The target is a response regulator from Deinococcus, possibly a single domain of it.

Target sequence: MTMYTGTLDAPLRHTPPILLVEDGGAMRTLQRFLLQREGWPLLECRDLADARAVLATTTPALVILDVKLPSGSGLELLPLIDRSRTRVLVMSGAAAEADLAPGVADAFLAKPFELSTFTALIEQLTN

Starting minibinder: DDDDEEELEKRIKREFEKKKFKSVDDVVKFFLRQLRKLERADRSERRIAERLLERLLQQQLQQFQRAAQ

All structures here, and all verdicts on whether binding rises, falls or holds, are computed rather than measured.

Predicted consequence of D25→N in the binder: greatly strengthened binding. In the starting design, D25 on helix 2 forms a salt bridge with target R37 and rests against target L115. The neutral asparagine gives up the bridge and only grazes L115. The pose shifts: binder L32 gains target M27, binder V28 and F31 leave target L30, and binder R36 loses its salt bridge to target E114. The benefit may come from this new seating, since the local contacts do not explain it. This mutant becomes the current lead.

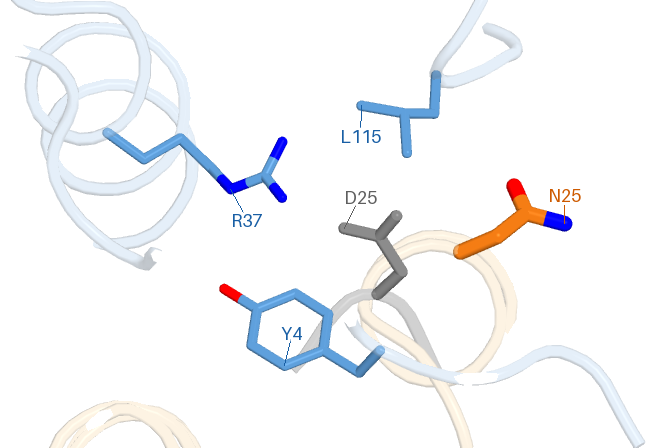
D25→N, with the old side chain in gray, the new one in orange, and target Y4, R37 and L115 in blue. Dashes in these pictures mark polar contacts in a single prediction; a bond that most other predictions lack is treated as absent in the text.

V28→M binding outlook, as modelled: likely negative. On helix 2, the valine sits against target L34 and L115. Methionine keeps both and also reaches target L30 and F33. The added contacts bring no benefit, perhaps because a long, flexible chain is harder to accommodate here than a compact one. V28 stays.

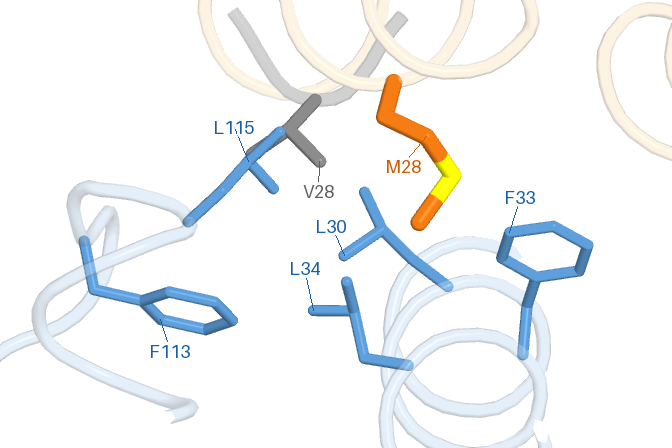
V28→M among target L30, F33, L34, F113 and L115.

Here's my read on E54→I: probably a large loss in predicted affinity. E54, on helix 3, lies against target G25 and A26 at the start of a helix, where exposed backbone NH groups generally suit an acidic neighbor. Isoleucine offers nothing polar, which may be the problem, but the mutant has no reliable placement from which to check. The current lead keeps E54.

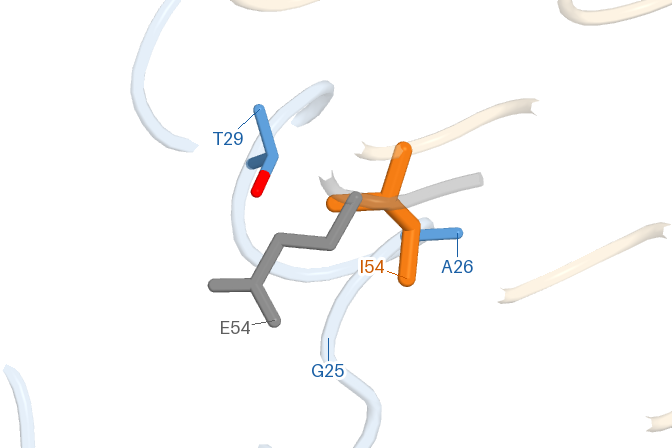
E54→I with target G25, A26 and T29.

Per the prediction, V24→E appears to be neutral. V24 on helix 2 contacts target F33 and L115. Glutamate keeps F33 and trades L115 for a salt bridge with target R37. Binder N25 gains a hydrogen bond to that arginine and binder V28 picks up target L30 and F33, while binder L32 loses target M27. The gains and losses may simply cancel, and the substitution is not carried forward.

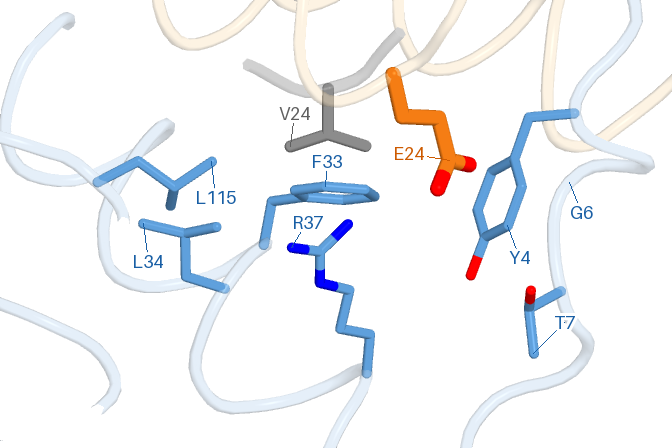
V24→E and its target surroundings, including F33, L34, R37 and L115.

Note on L32→I: computed binding goes down sharply. From helix 2, L32 meets target M27, L30, P112 and F113, spanning a helix and a loop. With isoleucine, no dependable complex emerges. The two side chains are isomers, so I infer that shape matters here, and that branching next to the backbone fits this hydrophobic patch poorly. L32 is retained.

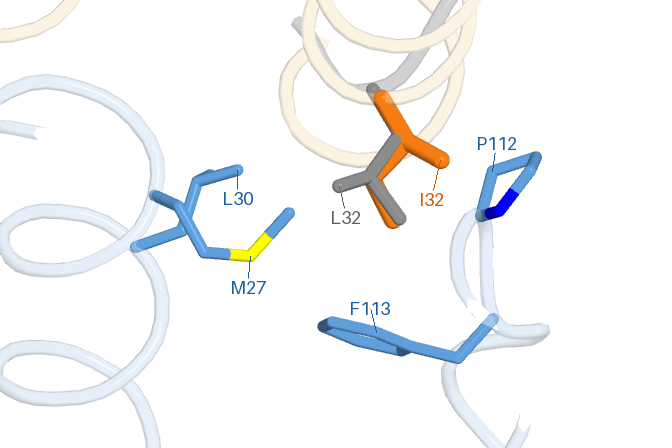
L32→I beside target M27, L30, P112 and F113.

Expected consequence of R36→P with L53→Y: preserved binding. R36 on helix 2 leans on target P112, whereas the new proline has no lasting partner. On helix 3, residue 53 only brushes target A26 in either form. Binder V28 swaps target L34 and L115 for L30, binder F31 gains target A26 and M27, and binder L35 loses A26. Proline usually strains a helix, so the rearranged contacts may be compensating. Neither substitution is kept.

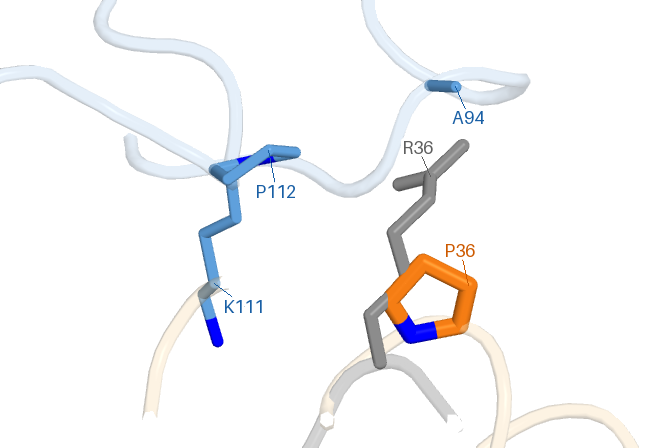
R36→P near target A94, K111 and P112.

E50→H plus E54→V binding outlook, as computed: likely strongly negative. In the current lead, E50 skims target G24, G25 and A26, and E54 sits against the latter two. The mutant removes both helix 3 acids and cannot be placed with confidence. That fits a preference for acidic groups near the start of the target helix, though the effects of the two substitutions cannot be separated. Both are dropped.

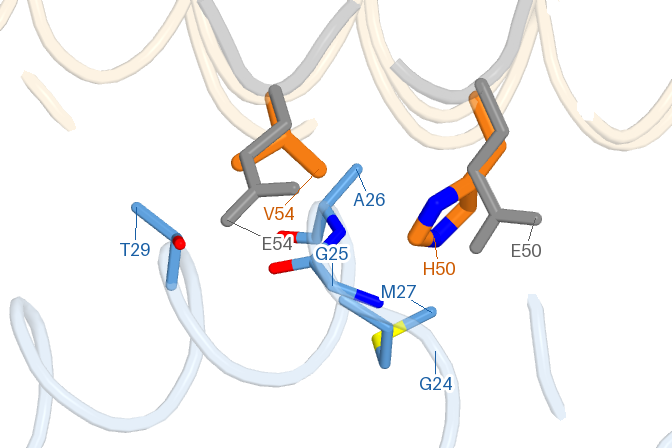
E50→H and E54→V, laid onto the earlier design's pose, with target G24, G25, A26, M27 and T29.

My read on V24→L with E50→Y: probably a steep fall in modelled affinity. Larger side chains replace the valine that touches target F33 and L115 and the glutamate at the edge of target G24, G25 and A26. No trustworthy pose results. Crowding at either site is plausible, as is the lost charge, but there are no new contacts to judge from. The current lead stands.

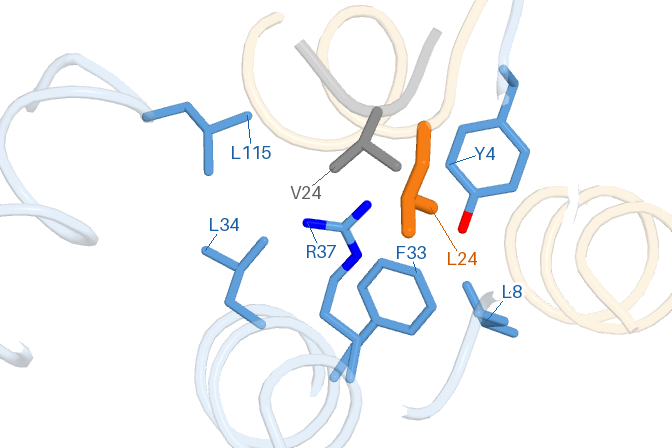
V24→L, laid onto the earlier design's pose, near target F33, L34, R37 and L115.

According to the calculation, V24→D with R40→G appears to compromise binding severely. Aspartate keeps target F33, loses L115, and adds a hydrogen bond to target T7 and a salt bridge to R37. In a shifted pose, binder N25 bonds to target R37 and binder V28 gains target L30 and F33, but binder L32 and L35 both lose target M27. Residue 40 has no stable target contact before or after, although glycine there could loosen helix 2. Either substitution may be responsible, and neither is adopted.

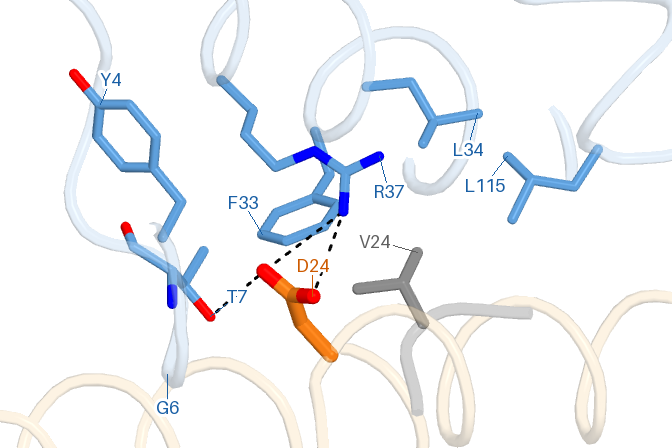
V24→D with nearby target residues, including T7, F33, R37 and L115.

Note on N25→L: predicted binding goes far down. Asparagine grazes target L115, and leucine makes only glancing contact with L115 and R37. The pose moves and recovers features of the starting design: binder V28 and F31 on target L30, and binder R36 paired with target E114. Meanwhile binder V28 loses target L34, and binder L32 loses target M27. Position 25 seems to matter through how helix 2 settles. N25 stays.

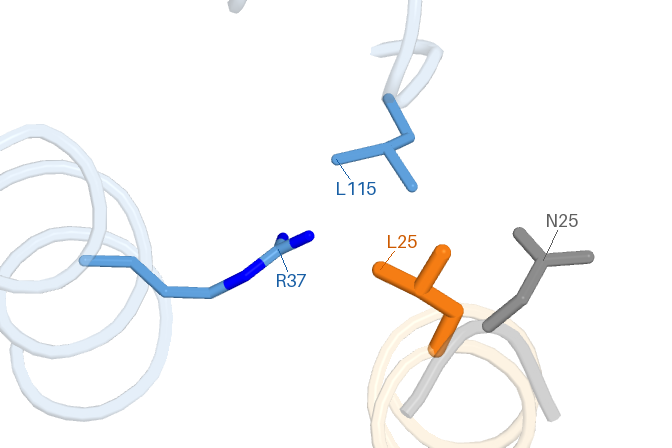
N25→L by target R37 and L115, with the old binder laid onto the new pose.

Modelled consequence of R36→A with E54→L: much weaker binding. Alanine loses the arginine's contact with target P112, leucine loses the glutamate's contacts with target G25 and A26, and the binder shifts. An earlier mutant tolerates losing R36, while every hydrophobic replacement of E54 so far accompanies a large loss. I therefore suspect position 54, though this pair does not isolate it. Both are discarded.

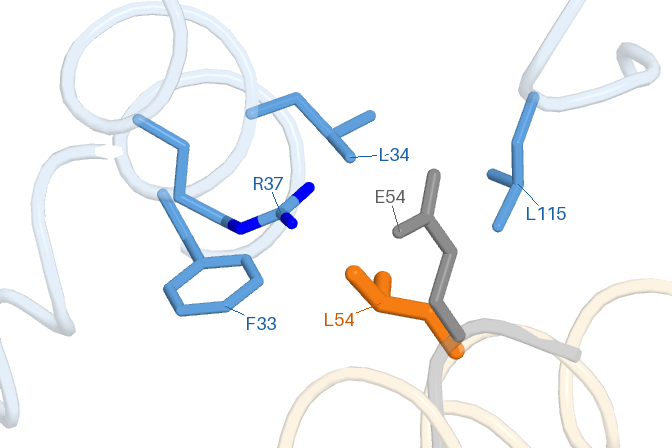
E54→L, with the old binder laid onto the new pose and target F33, L34, R37 and L115 drawn.

L57→V predicted binding outlook: likely very negative. L57 on helix 3 nestles against target T29 and L30, and the valine mutant finds no convincing placement. Valine is shorter and less favorable in a helix, so it may fail to reach those residues or may unsettle helix 3. The leucine remains.

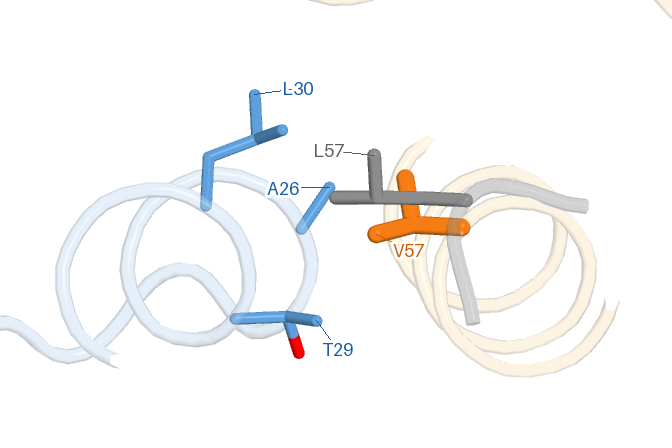
L57→V next to target A26, T29 and L30.

Here's how I read L35→S: probably a major loss in computed affinity. L35 on helix 2 covers target A26 and M27, while the small, polar serine hardly reaches M27. Elsewhere, binder V28 moves from target L34 to L30, and binder L53 and Q65 settle on target A26 and F33, respectively. These additions apparently cannot replace the leucine's hydrophobic cover, and L35 is kept.

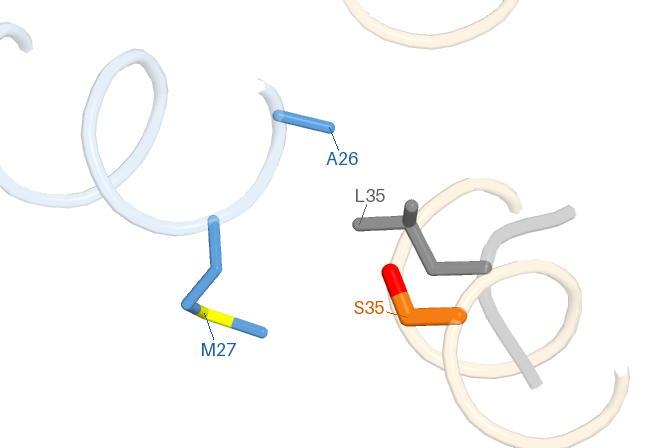
L35→S facing target A26 and M27.

Per the modelling, L32→F appears to compromise binding. Phenylalanine retains target M27, P112 and F113 but exchanges L30 for K111. Binder V28 gains target L30 at the cost of L34 and L115, and binder L35 loses target A26. The ring may be bulky enough to displace its neighbors. The penalty is milder than with isoleucine, but both results suggest a site suited to leucine's shape. The current lead is unchanged.

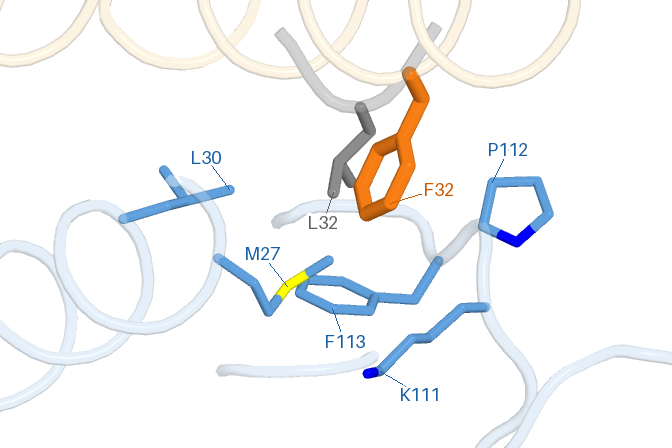
L32→F amid target M27, L30, K111, P112 and F113.

Note on E6→R with Q63→E: expected binding goes up. Position 6 is on helix 1 and position 63 on helix 3, and neither holds a persistent contact with the target before or after. Their contacts therefore do not explain the gain. Altered charge distribution or binder stability could contribute, and neither substitution can be credited alone. Both enter the current lead alongside N25.

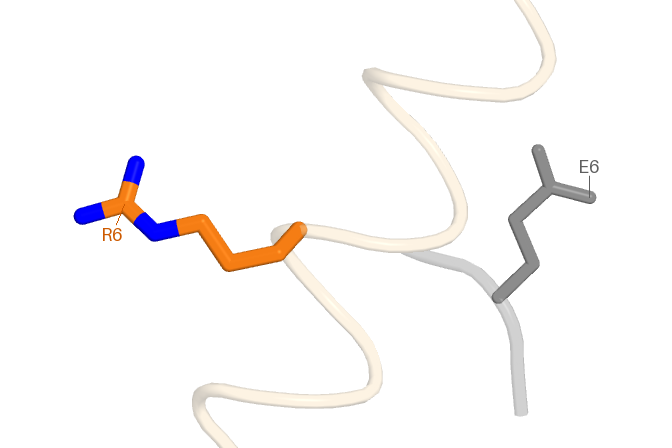
E6→R, with the old binder laid onto the new pose and no target residue close enough to draw.

Computed consequence of V24→W with E54→K: severely weakened binding. A bulky ring replaces the valine on target F33 and L115, and a positive charge replaces the acid on target G25 and A26. The mutant has no credible docked arrangement. Tryptophan could crowd its site, and lysine could be unwelcome at the partially positive start of the target helix, but the cause is unresolved. Neither is taken forward.

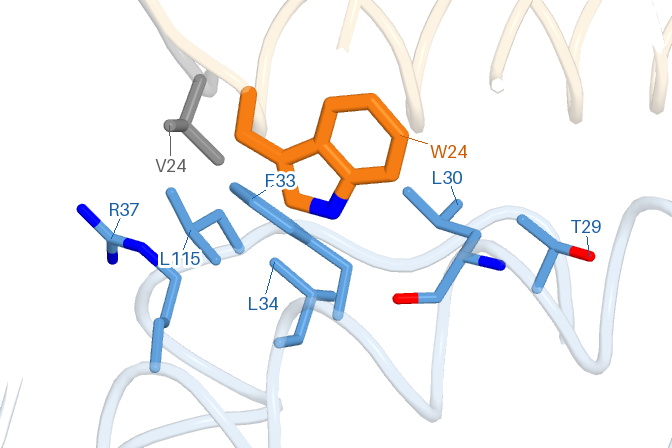
V24→W, laid onto the earlier design's pose, with target T29, L30, F33, L34, R37 and L115.

K29→M binding outlook, by prediction: likely negative by a wide margin. K29 on helix 2 only brushes target E114. Methionine does the same and also grazes target L115, while binder E50 loses its packing against target G24. Removing a positive charge near the acidic E114 may matter, but these small contact changes hardly account for so large a drop. K29 stays.

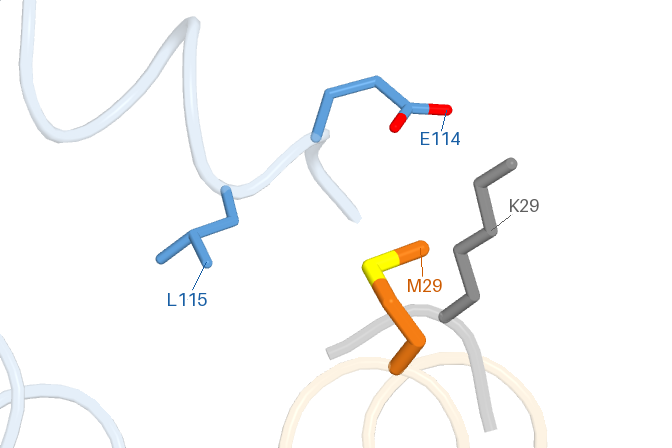
K29→M alongside target E114 and L115.

My read on E50→D: probably a gain in predicted affinity. In the current lead, E50 on helix 3 now rests against target G24 and G25 and hydrogen-bonds to the backbone of G25 and A26. Aspartate keeps those bonds and the G24 contact, giving up only the packing against G25. I infer that the shorter, less flexible side chain caps the target helix with less loss of freedom. D50 joins the current lead.

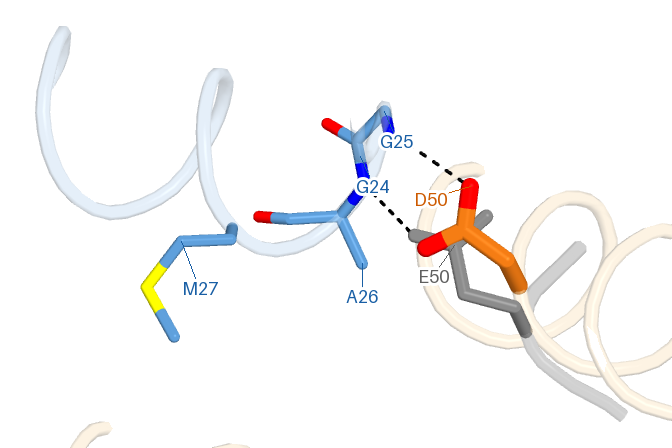
E50→D at target G24, G25, A26 and M27.

Per the computation, N25→D with L53→F appears to compromise binding heavily. N25 lightly touches target E114 and L115, while aspartate restores the salt bridge to target R37 and closer contact with L115. Residue 53 just skims target A26 either way. The pose shifts: binder V28 gains target L30, but binder V24, L32 and E54 lose target L115, M27 and A26, respectively. The first mutant points to the reversion as the likely cause, though phenylalanine may contribute. Neither substitution is kept.

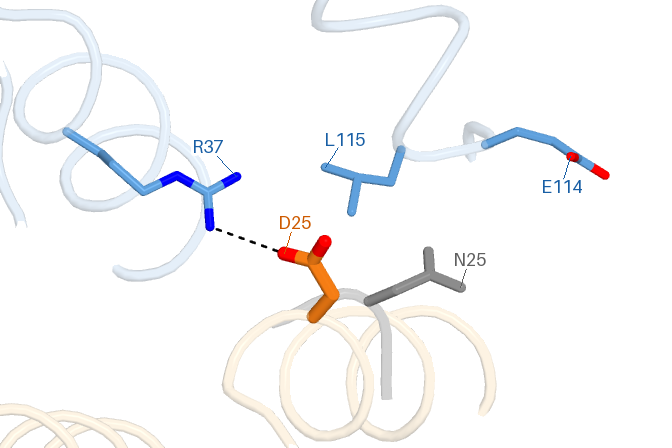
N25→D with target R37, E114 and L115.

The best design overall carries E6→R, D25→N, E50→D and Q63→E. It is predicted to bind far better than the starting design, and its interface is modelled with confidence.

Final sequence: DDDDERELEKRIKREFEKKKFKSVNDVVKFFLRQLRKLERADRSERRIADRLLERLLQQQLQEFQRAAQ

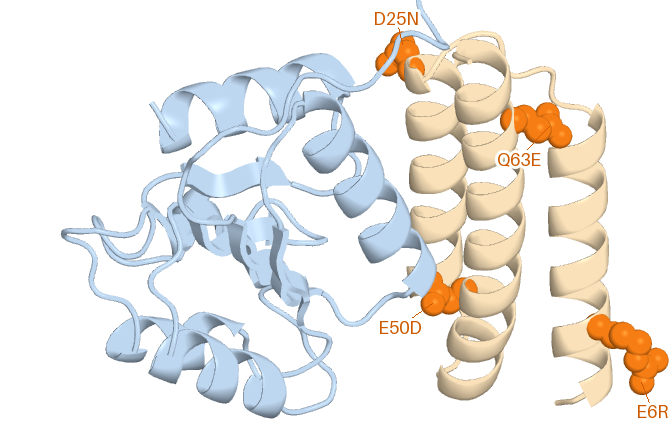
The whole final complex, with the target in pale blue, the binder in pale orange, and side chains that differ from the start as orange spheres.

The predictions favor a binder whose helix 2 presents closely fitted aliphatic side chains. V24 lies on target F33, R37 and L115, V28 on target L34 and L115, L32 on target M27, L30, P112 and F113, and L35 on target A26 and M27. Helix 3 extends this surface with L57 on target T29 and L30, and the untested L61 on target F33. Leucine is preferred at 32, 35 and 57 over the replacements tried, and valine over methionine at 28. Position 24 tolerates glutamate, and binder R36, on target P112, appears replaceable in at least one combination.

At the start of the target helix, the predictions favor acids: a short aspartate at binder position 50, bonded to the backbone of target G25 and A26, and glutamate at 54, which lies against the same residues and hydrogen-bonds to target T29. They also favor the binder's N25 and K29 despite their faint contacts, and R6 with E63 as a pair.

They disfavor hydrophobic replacement of binder E54, shorter side chains at 35 or 57, a change of shape at 32, and aspartate or leucine at 25. A salt bridge to target R37 is not worth pursuing for its own sake, since no mutant that gains one is predicted to bind better.